# Tuning a nanobody against a Microbacterium MarR-type protein

The starting design is a 118-residue nanobody set against an HTH marR-type domain-containing protein from Microbacterium.

Target: MSTSSVPPPGDQVYAGLQRTDLRRSMSRFVDWATDIRLRRQIMKDCSFPSDNLIEFLVVNHLAFNGPMRPVDLANALSQSKTNISKVLKRVEEIGLIDRRSTDDDGRGVLVVLTAHGAQVGARIVARVGHDIDSVFELWDEEDVETLQRLMARLVSDLDAASIVRGRIAR

Starting nanobody: QVKLEESGGGLVQAGGSLRLSCAASGRTFGIILMGWFRQTPGKERELVAAIYPEVNIPHYADSVKGRFTISRDNAKSTVYLQMNSLKPEDTAVYYCAAILRGAFRVYWGPGTQVTVSS

The predicted pose of the binder on its target:
Amino acid sequence: MSTSSVPPPGDQVYAGLQRTDLRRSMSRFVDWATDIRLRRQIMKDCSFPSDNLIEFLVVNHLAFNGPMRPVDLANALSQSKTNISKVLKRVEEIGLIDRRSTDDDGRGVLVVLTAHGAQVGARIVARVGHDIDSVFELWDEEDVETLQRLMARLVSDLDAASIVRGRIAR
Amino acid sequence: QVKLEESGGGLVQAGGSLRLSCAASGRTFGIILMGWFRQTPGKERELVAAIYPEVNIPHYADSVKGRFTISRDNAKSTVYLQMNSLKPEDTAVYYCAAILRGAFRVYWGPGTQVTVSS
């Protein structure tokens, strides 16, 4: 049975179906992006030097985003101050991160990758990039470019909306 | 896309100096890390020195601290590696690398050979 048994003449049913499909696709993308099993596979394939997921995510965030304050890492990883402090100590002990003072007031602290941490981080970046490239391998380049433009617009509109600002509160 | 080109490699005697340059061109907006890796045959590339351009924080492998200095010229999107007191153990192909925020890719230069004779 098609959708034509109920809807009025015209196009409103198709618009509603398209929005429902978009919501479903967005949900599935979020599920994929946050899948713990995917992250553990990446840890294994990159020979990450521990089996602790949160330690991996610290290095992952620093590799993709650059230096971060400890509070910003805690927020990004949904960890308490106490938990992030323990994790950072462990990651520092295995030689992957260091702490540096900022120039501004000497009291600001940034977590940075060490030389060894940057080497591990480069492996993570390359592995994630390879996976993404392989997803688009059979796509027309025009379609990839269109997706890039539409995703950039979507992110911009989300950043402008109070919902995104409320959720990404500093 | 970012393109990296190294220069300055060559042959030098132990105790000598070389200066490597890496010029970045193309979409250089958002570079969060630039640096130098080196590779000897049969080994994984190892990081030698890196700099976080936004905060101007350099990092060095322990084996080169005090001998190598990384610096940048953001106006030219260029990173330099001054290598002093070179040792035969520093012999390797040196690769410039960059990571851009959110790019999910390590950009590599083609590499430049550094050979330190005893």

Numbering runs sequentially along each chain, without an antibody scheme. CDR1 meets the target around Phe64, CDR2 lies across Pro67 and the strands bearing Arg100 and Leu113, and CDR3 and the framework flank the helix running through Ala122. Every structure and outcome here is a computer prediction, with nothing measured at the bench.

1. Is binding impaired by L33V with Y52F? Yes, severely, the prediction says. The nanobody's Leu33 only grazes target Ala118, while its Tyr52 rests on Pro67 and hydrogen-bonds to the Leu113 backbone. The variant has no reliable pose. Losing tyrosine's hydroxyl may matter, but the two mutations can't be separated.

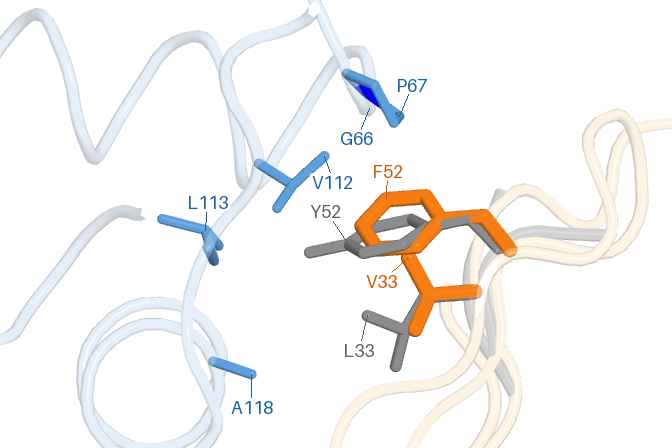
Y52F and L33V overlaid on the earlier pose near Pro67, Leu113 and Ala118, with old side chains gray, new ones orange and target residues blue. Only one of the repeated predictions is pictured each time, with dashes for its possible hydrogen bonds; the text follows the consensus of the predictions, so the two can differ.

2. What's the verdict on F104T? Unfavourable, with much weaker predicted binding. Phe104 in CDR3 covers the target's hydrophobic Phe64, Val128 and Ile132. With threonine, no convincing complex forms, perhaps because a small polar side chain suits this greasy patch poorly.

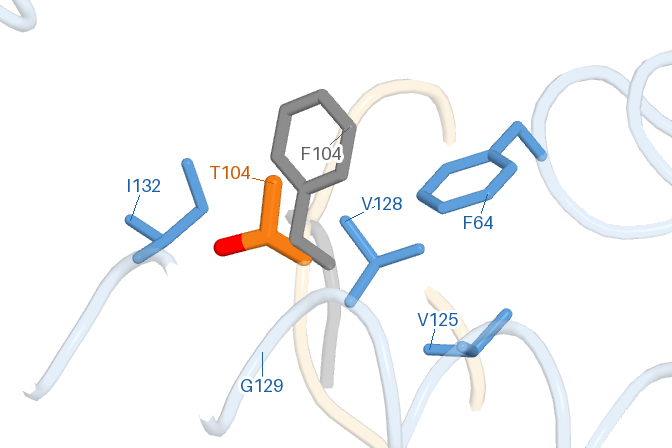
F104T beside target Phe64, Val128 and Ile132.

3. Is I32F with Y52R an improvement or a regression? A large predicted regression. Ile32 in CDR1 sits against target Phe64, Asn65 and Gly66. Extra bulk there, or a charge replacing Tyr52's ring, could explain why the pose becomes uncertain.

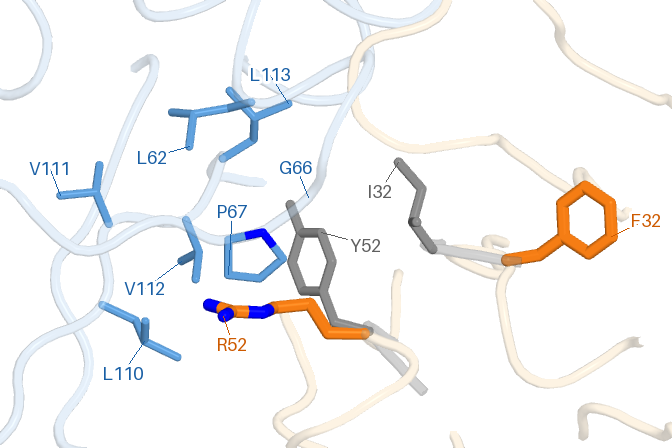
Y52R and I32F overlaid on the earlier pose near target Gly66, Pro67 and Leu113.

4. Is A103E a gain or a loss? A gain in computed binding, and it becomes the current lead. Neither alanine nor glutamate at this CDR3 position touches the target steadily. Elsewhere, the nanobody's Leu47 gains packing against Gln119 and its His59 against Thr114, so any effect seems indirect.

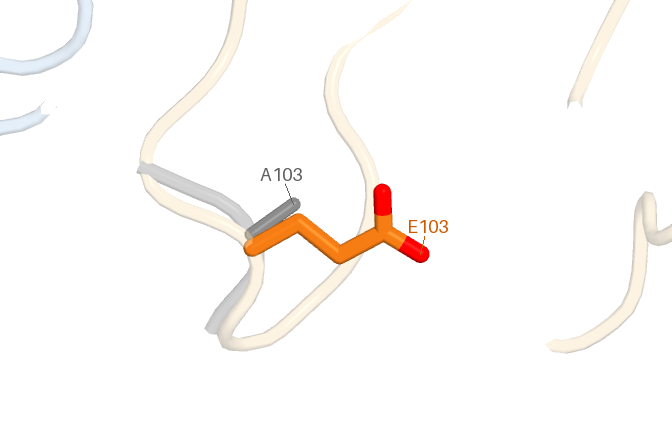
A103E, with no target residue close enough to draw.

5. Is P58I with F104Y likely to strengthen binding? No, it is predicted to be about neutral, so the current lead stays. Position 58 in CDR2 keeps its backbone hydrogen bond to target Arg100. Tyr104 still covers Phe64 and Val128, trading Ile132 for Val125. The nanobody's Glu44 gains packing against Arg123, but its Ile32 loses Phe64 and some framework contacts with Gln119 disappear.

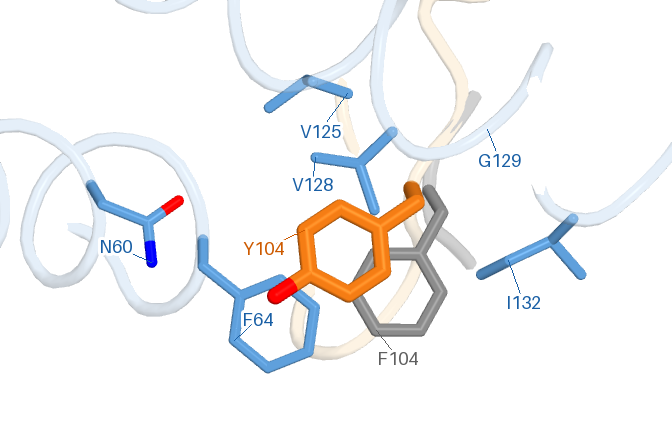
F104Y among target Phe64, Val125, Val128 and Ile132.

6. If the current lead acquires I99G and G102K, which way does binding move? Sharply downward, in the prediction. In CDR3, Gly102 only brushes target Phe64, whereas Lys102 hydrogen-bonds to its backbone and to Asn65. However, Gly99 gives up isoleucine's contact with target Ala122, and framework Phe37 loses Ala122 too. The new bonds apparently can't repay that lost packing.

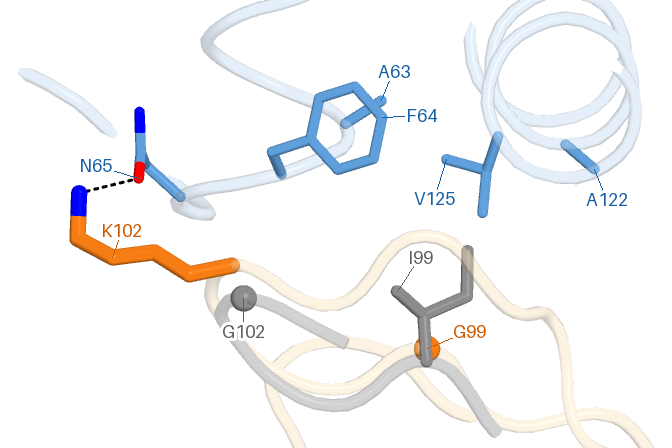
G102K and I99G near target Phe64, Asn65 and Ala122.

7. Does P53L impair binding? Yes, the predicted drop is steep, leaving no dependable pose. Pro53 has no steady target contact, so contacts don't explain this. Its rigid ring may hold CDR2 in shape beside Tyr52.

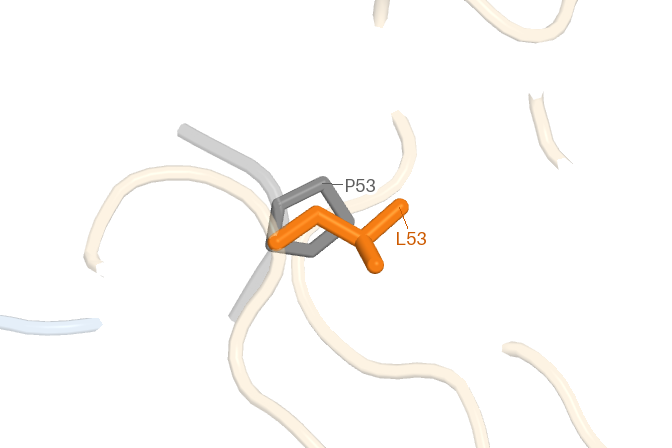
P53L, with no target residue close enough to draw.

8. What's the verdict on Y52V with I99F? Strongly unfavourable for predicted binding. Valine lacks Tyr52's reach and its hydroxyl for bonding to target Leu113, while phenylalanine may crowd Ala122, where Ile99 fits. Either could account for the unresolved pose.

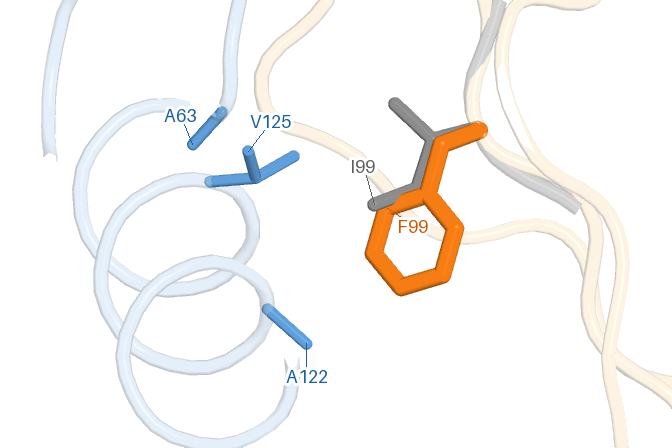
I99F overlaid on the earlier pose near target Ala63, Ala122 and Val125.

9. Does Y52K with R101K improve on the current lead, or regress? It regresses badly in the model, with no trustworthy pose. Lys52 puts a flexible, charged chain where a ring meets target Pro67. Lys101 keeps arginine's charge but may not reproduce its hydrogen bond to the target's Asn65 backbone.

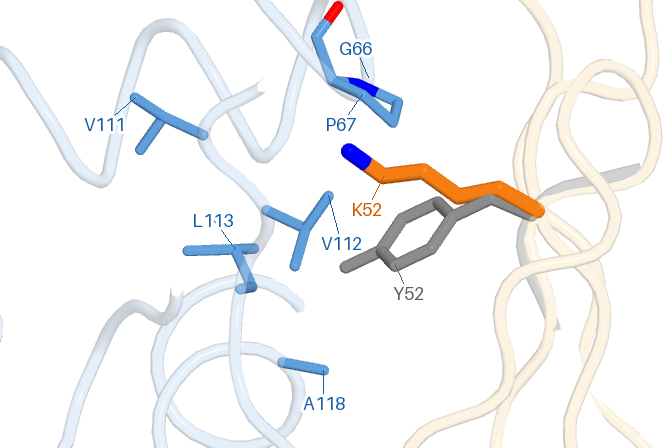
Y52K overlaid on the earlier pose near target Pro67, Val112 and Leu113.

10. Would you call I99T with F104R a gain or a loss? A heavy predicted loss. Thr99 leaves target Ala122 and merely skims Ala63. Arg104 retains Phe64 and Val128 but drops Ile132, and the nanobody's Ile32 loses Phe64. Both mutations put polar groups on hydrophobic surfaces, a plausible shared cause.

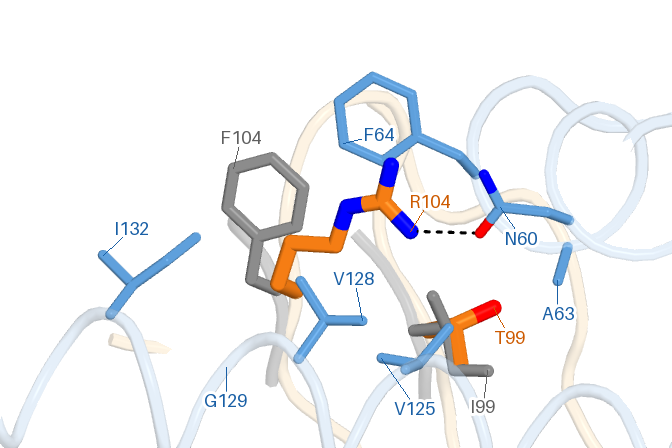
F104R and I99T near target Ala63, Phe64, Val128 and Ile132.

11. Is Y52M likely to strengthen binding? No, it is expected to weaken it greatly, and the pose becomes unreliable. This mutation isolates position 52. Methionine is hydrophobic but has neither ring nor hydroxyl, suggesting that greasiness alone can't replace tyrosine's fit against target Pro67 and Leu113.

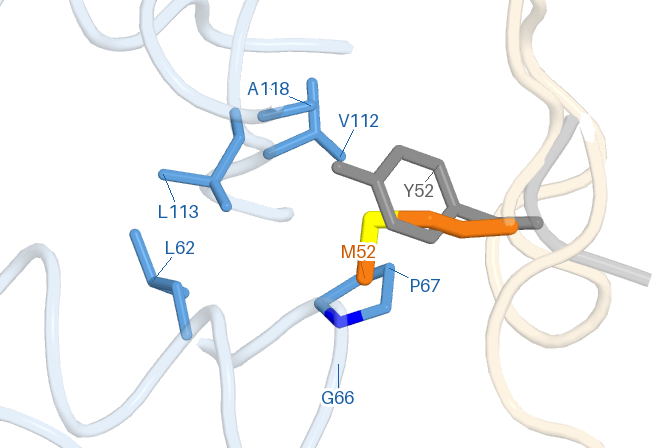
Y52M overlaid on the earlier pose near target Pro67, Val112 and Leu113.

12. Suppose the current lead takes on F104P: where does binding go? Upward, by prediction, making this the current lead. Proline keeps phenylalanine's contacts with target Phe64, Val128 and Ile132, adds packing against Gly129, and forms a backbone hydrogen bond with it. Unlike similarly small threonine, it offers a nonpolar ring and may steady the loop.

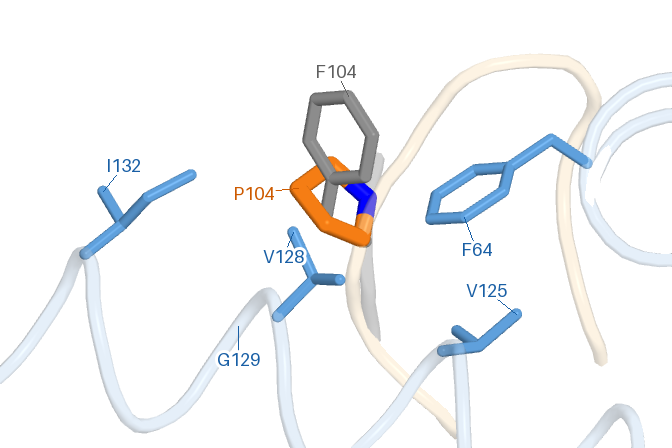
F104P against target Phe64, Val128, Gly129 and Ile132.

13. Is binding impaired by Y52L with H59Q? Yes, drastically in the model, which finds no secure pose. Tyr52 now rests on target Val112 as well as Pro67. His59 in CDR2 hydrogen-bonds to Arg100 and the Leu113 backbone and leans on Thr114. Changing both probably undermines the hold on this strand.

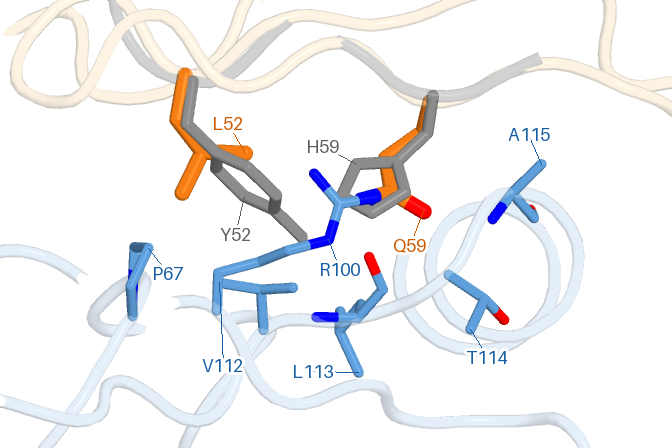
H59Q and Y52L overlaid on the earlier pose near target Pro67, Arg100, Leu113 and Thr114.

14. What's the verdict on P58T with R105K? Favourable: predicted binding improves, and the pair joins the current lead. Pro58 by now only grazes target Arg100, and Thr58 restores the backbone hydrogen bond. Position 105 in CDR3 just brushes Val125 either way. The bond is a plausible explanation, though neither mutation is tested alone.

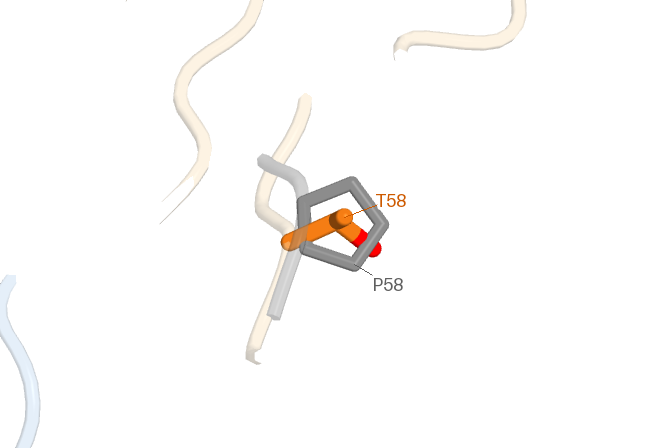
P58T, with no target residue close enough to draw.

15. Is I32M with H59K a step forward or back? Far back for predicted binding, with no credible pose. Flexible methionine may fit the target's Phe64–Gly66 stretch less snugly than isoleucine. His59 now hydrogen-bonds to target Asp98 and Arg100, and lysine could suit the first while repelling the second.

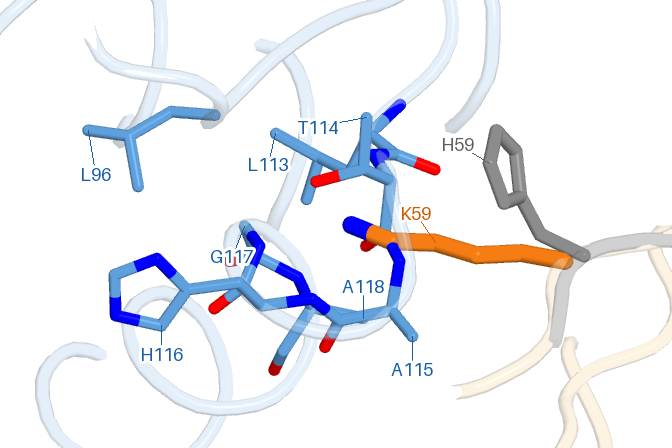
H59K overlaid on the earlier pose near target Leu113, Thr114 and Ala115.

The best design carries P58T, A103E, F104P and R105K. It has a confidently modelled interface and is predicted to bind far better than the start.

Final nanobody: QVKLEESGGGLVQAGGSLRLSCAASGRTFGIILMGWFRQTPGKERELVAAIYPEVNITHYADSVKGRFTISRDNAKSTVYLQMNSLKPEDTAVYYCAAILRGEPKVYWGPGTQVTVSS

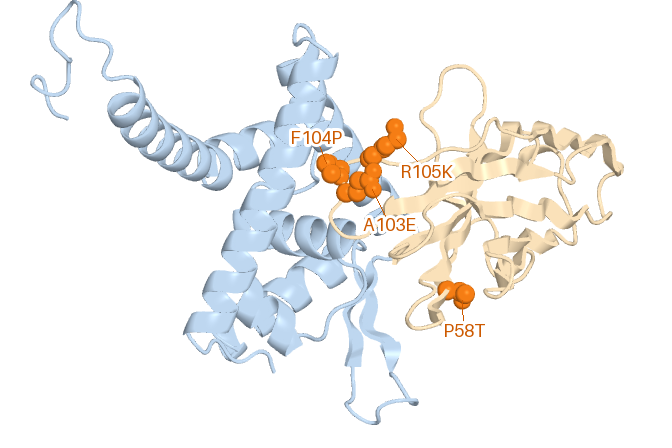
The final complex, with the target pale blue, the nanobody pale orange and side chains that differ from the start as orange spheres.

So what does this target want? In CDR2, the predictions favor Tyr52 for packing on target Pro67 and bonding to the Leu113 backbone, Pro53 beside it, a backbone bond from position 58 to target Arg100, and His59 bridging target Asp98 and Arg100. In CDR3, they favor a ring at 104, with proline best of those tried, over the target's Phe64, Val128 and Ile132. Glutamate helps at 103 without steady contact.

The predictions also favor keeping the nanobody's hydrophobic Ile32 near target Phe64, its Ile99 near Ala122 and its Arg101 bonded to Asn65, though these are only changed in paired mutations. Its untested Phe37, Leu47 and Val106 pack along the Ala122 helix, where its Glu44 forms a salt bridge with Arg123. They argue against replacing Tyr52 or Pro53, putting threonine at 104, or trading hydrophobic packing for extra hydrogen bonds.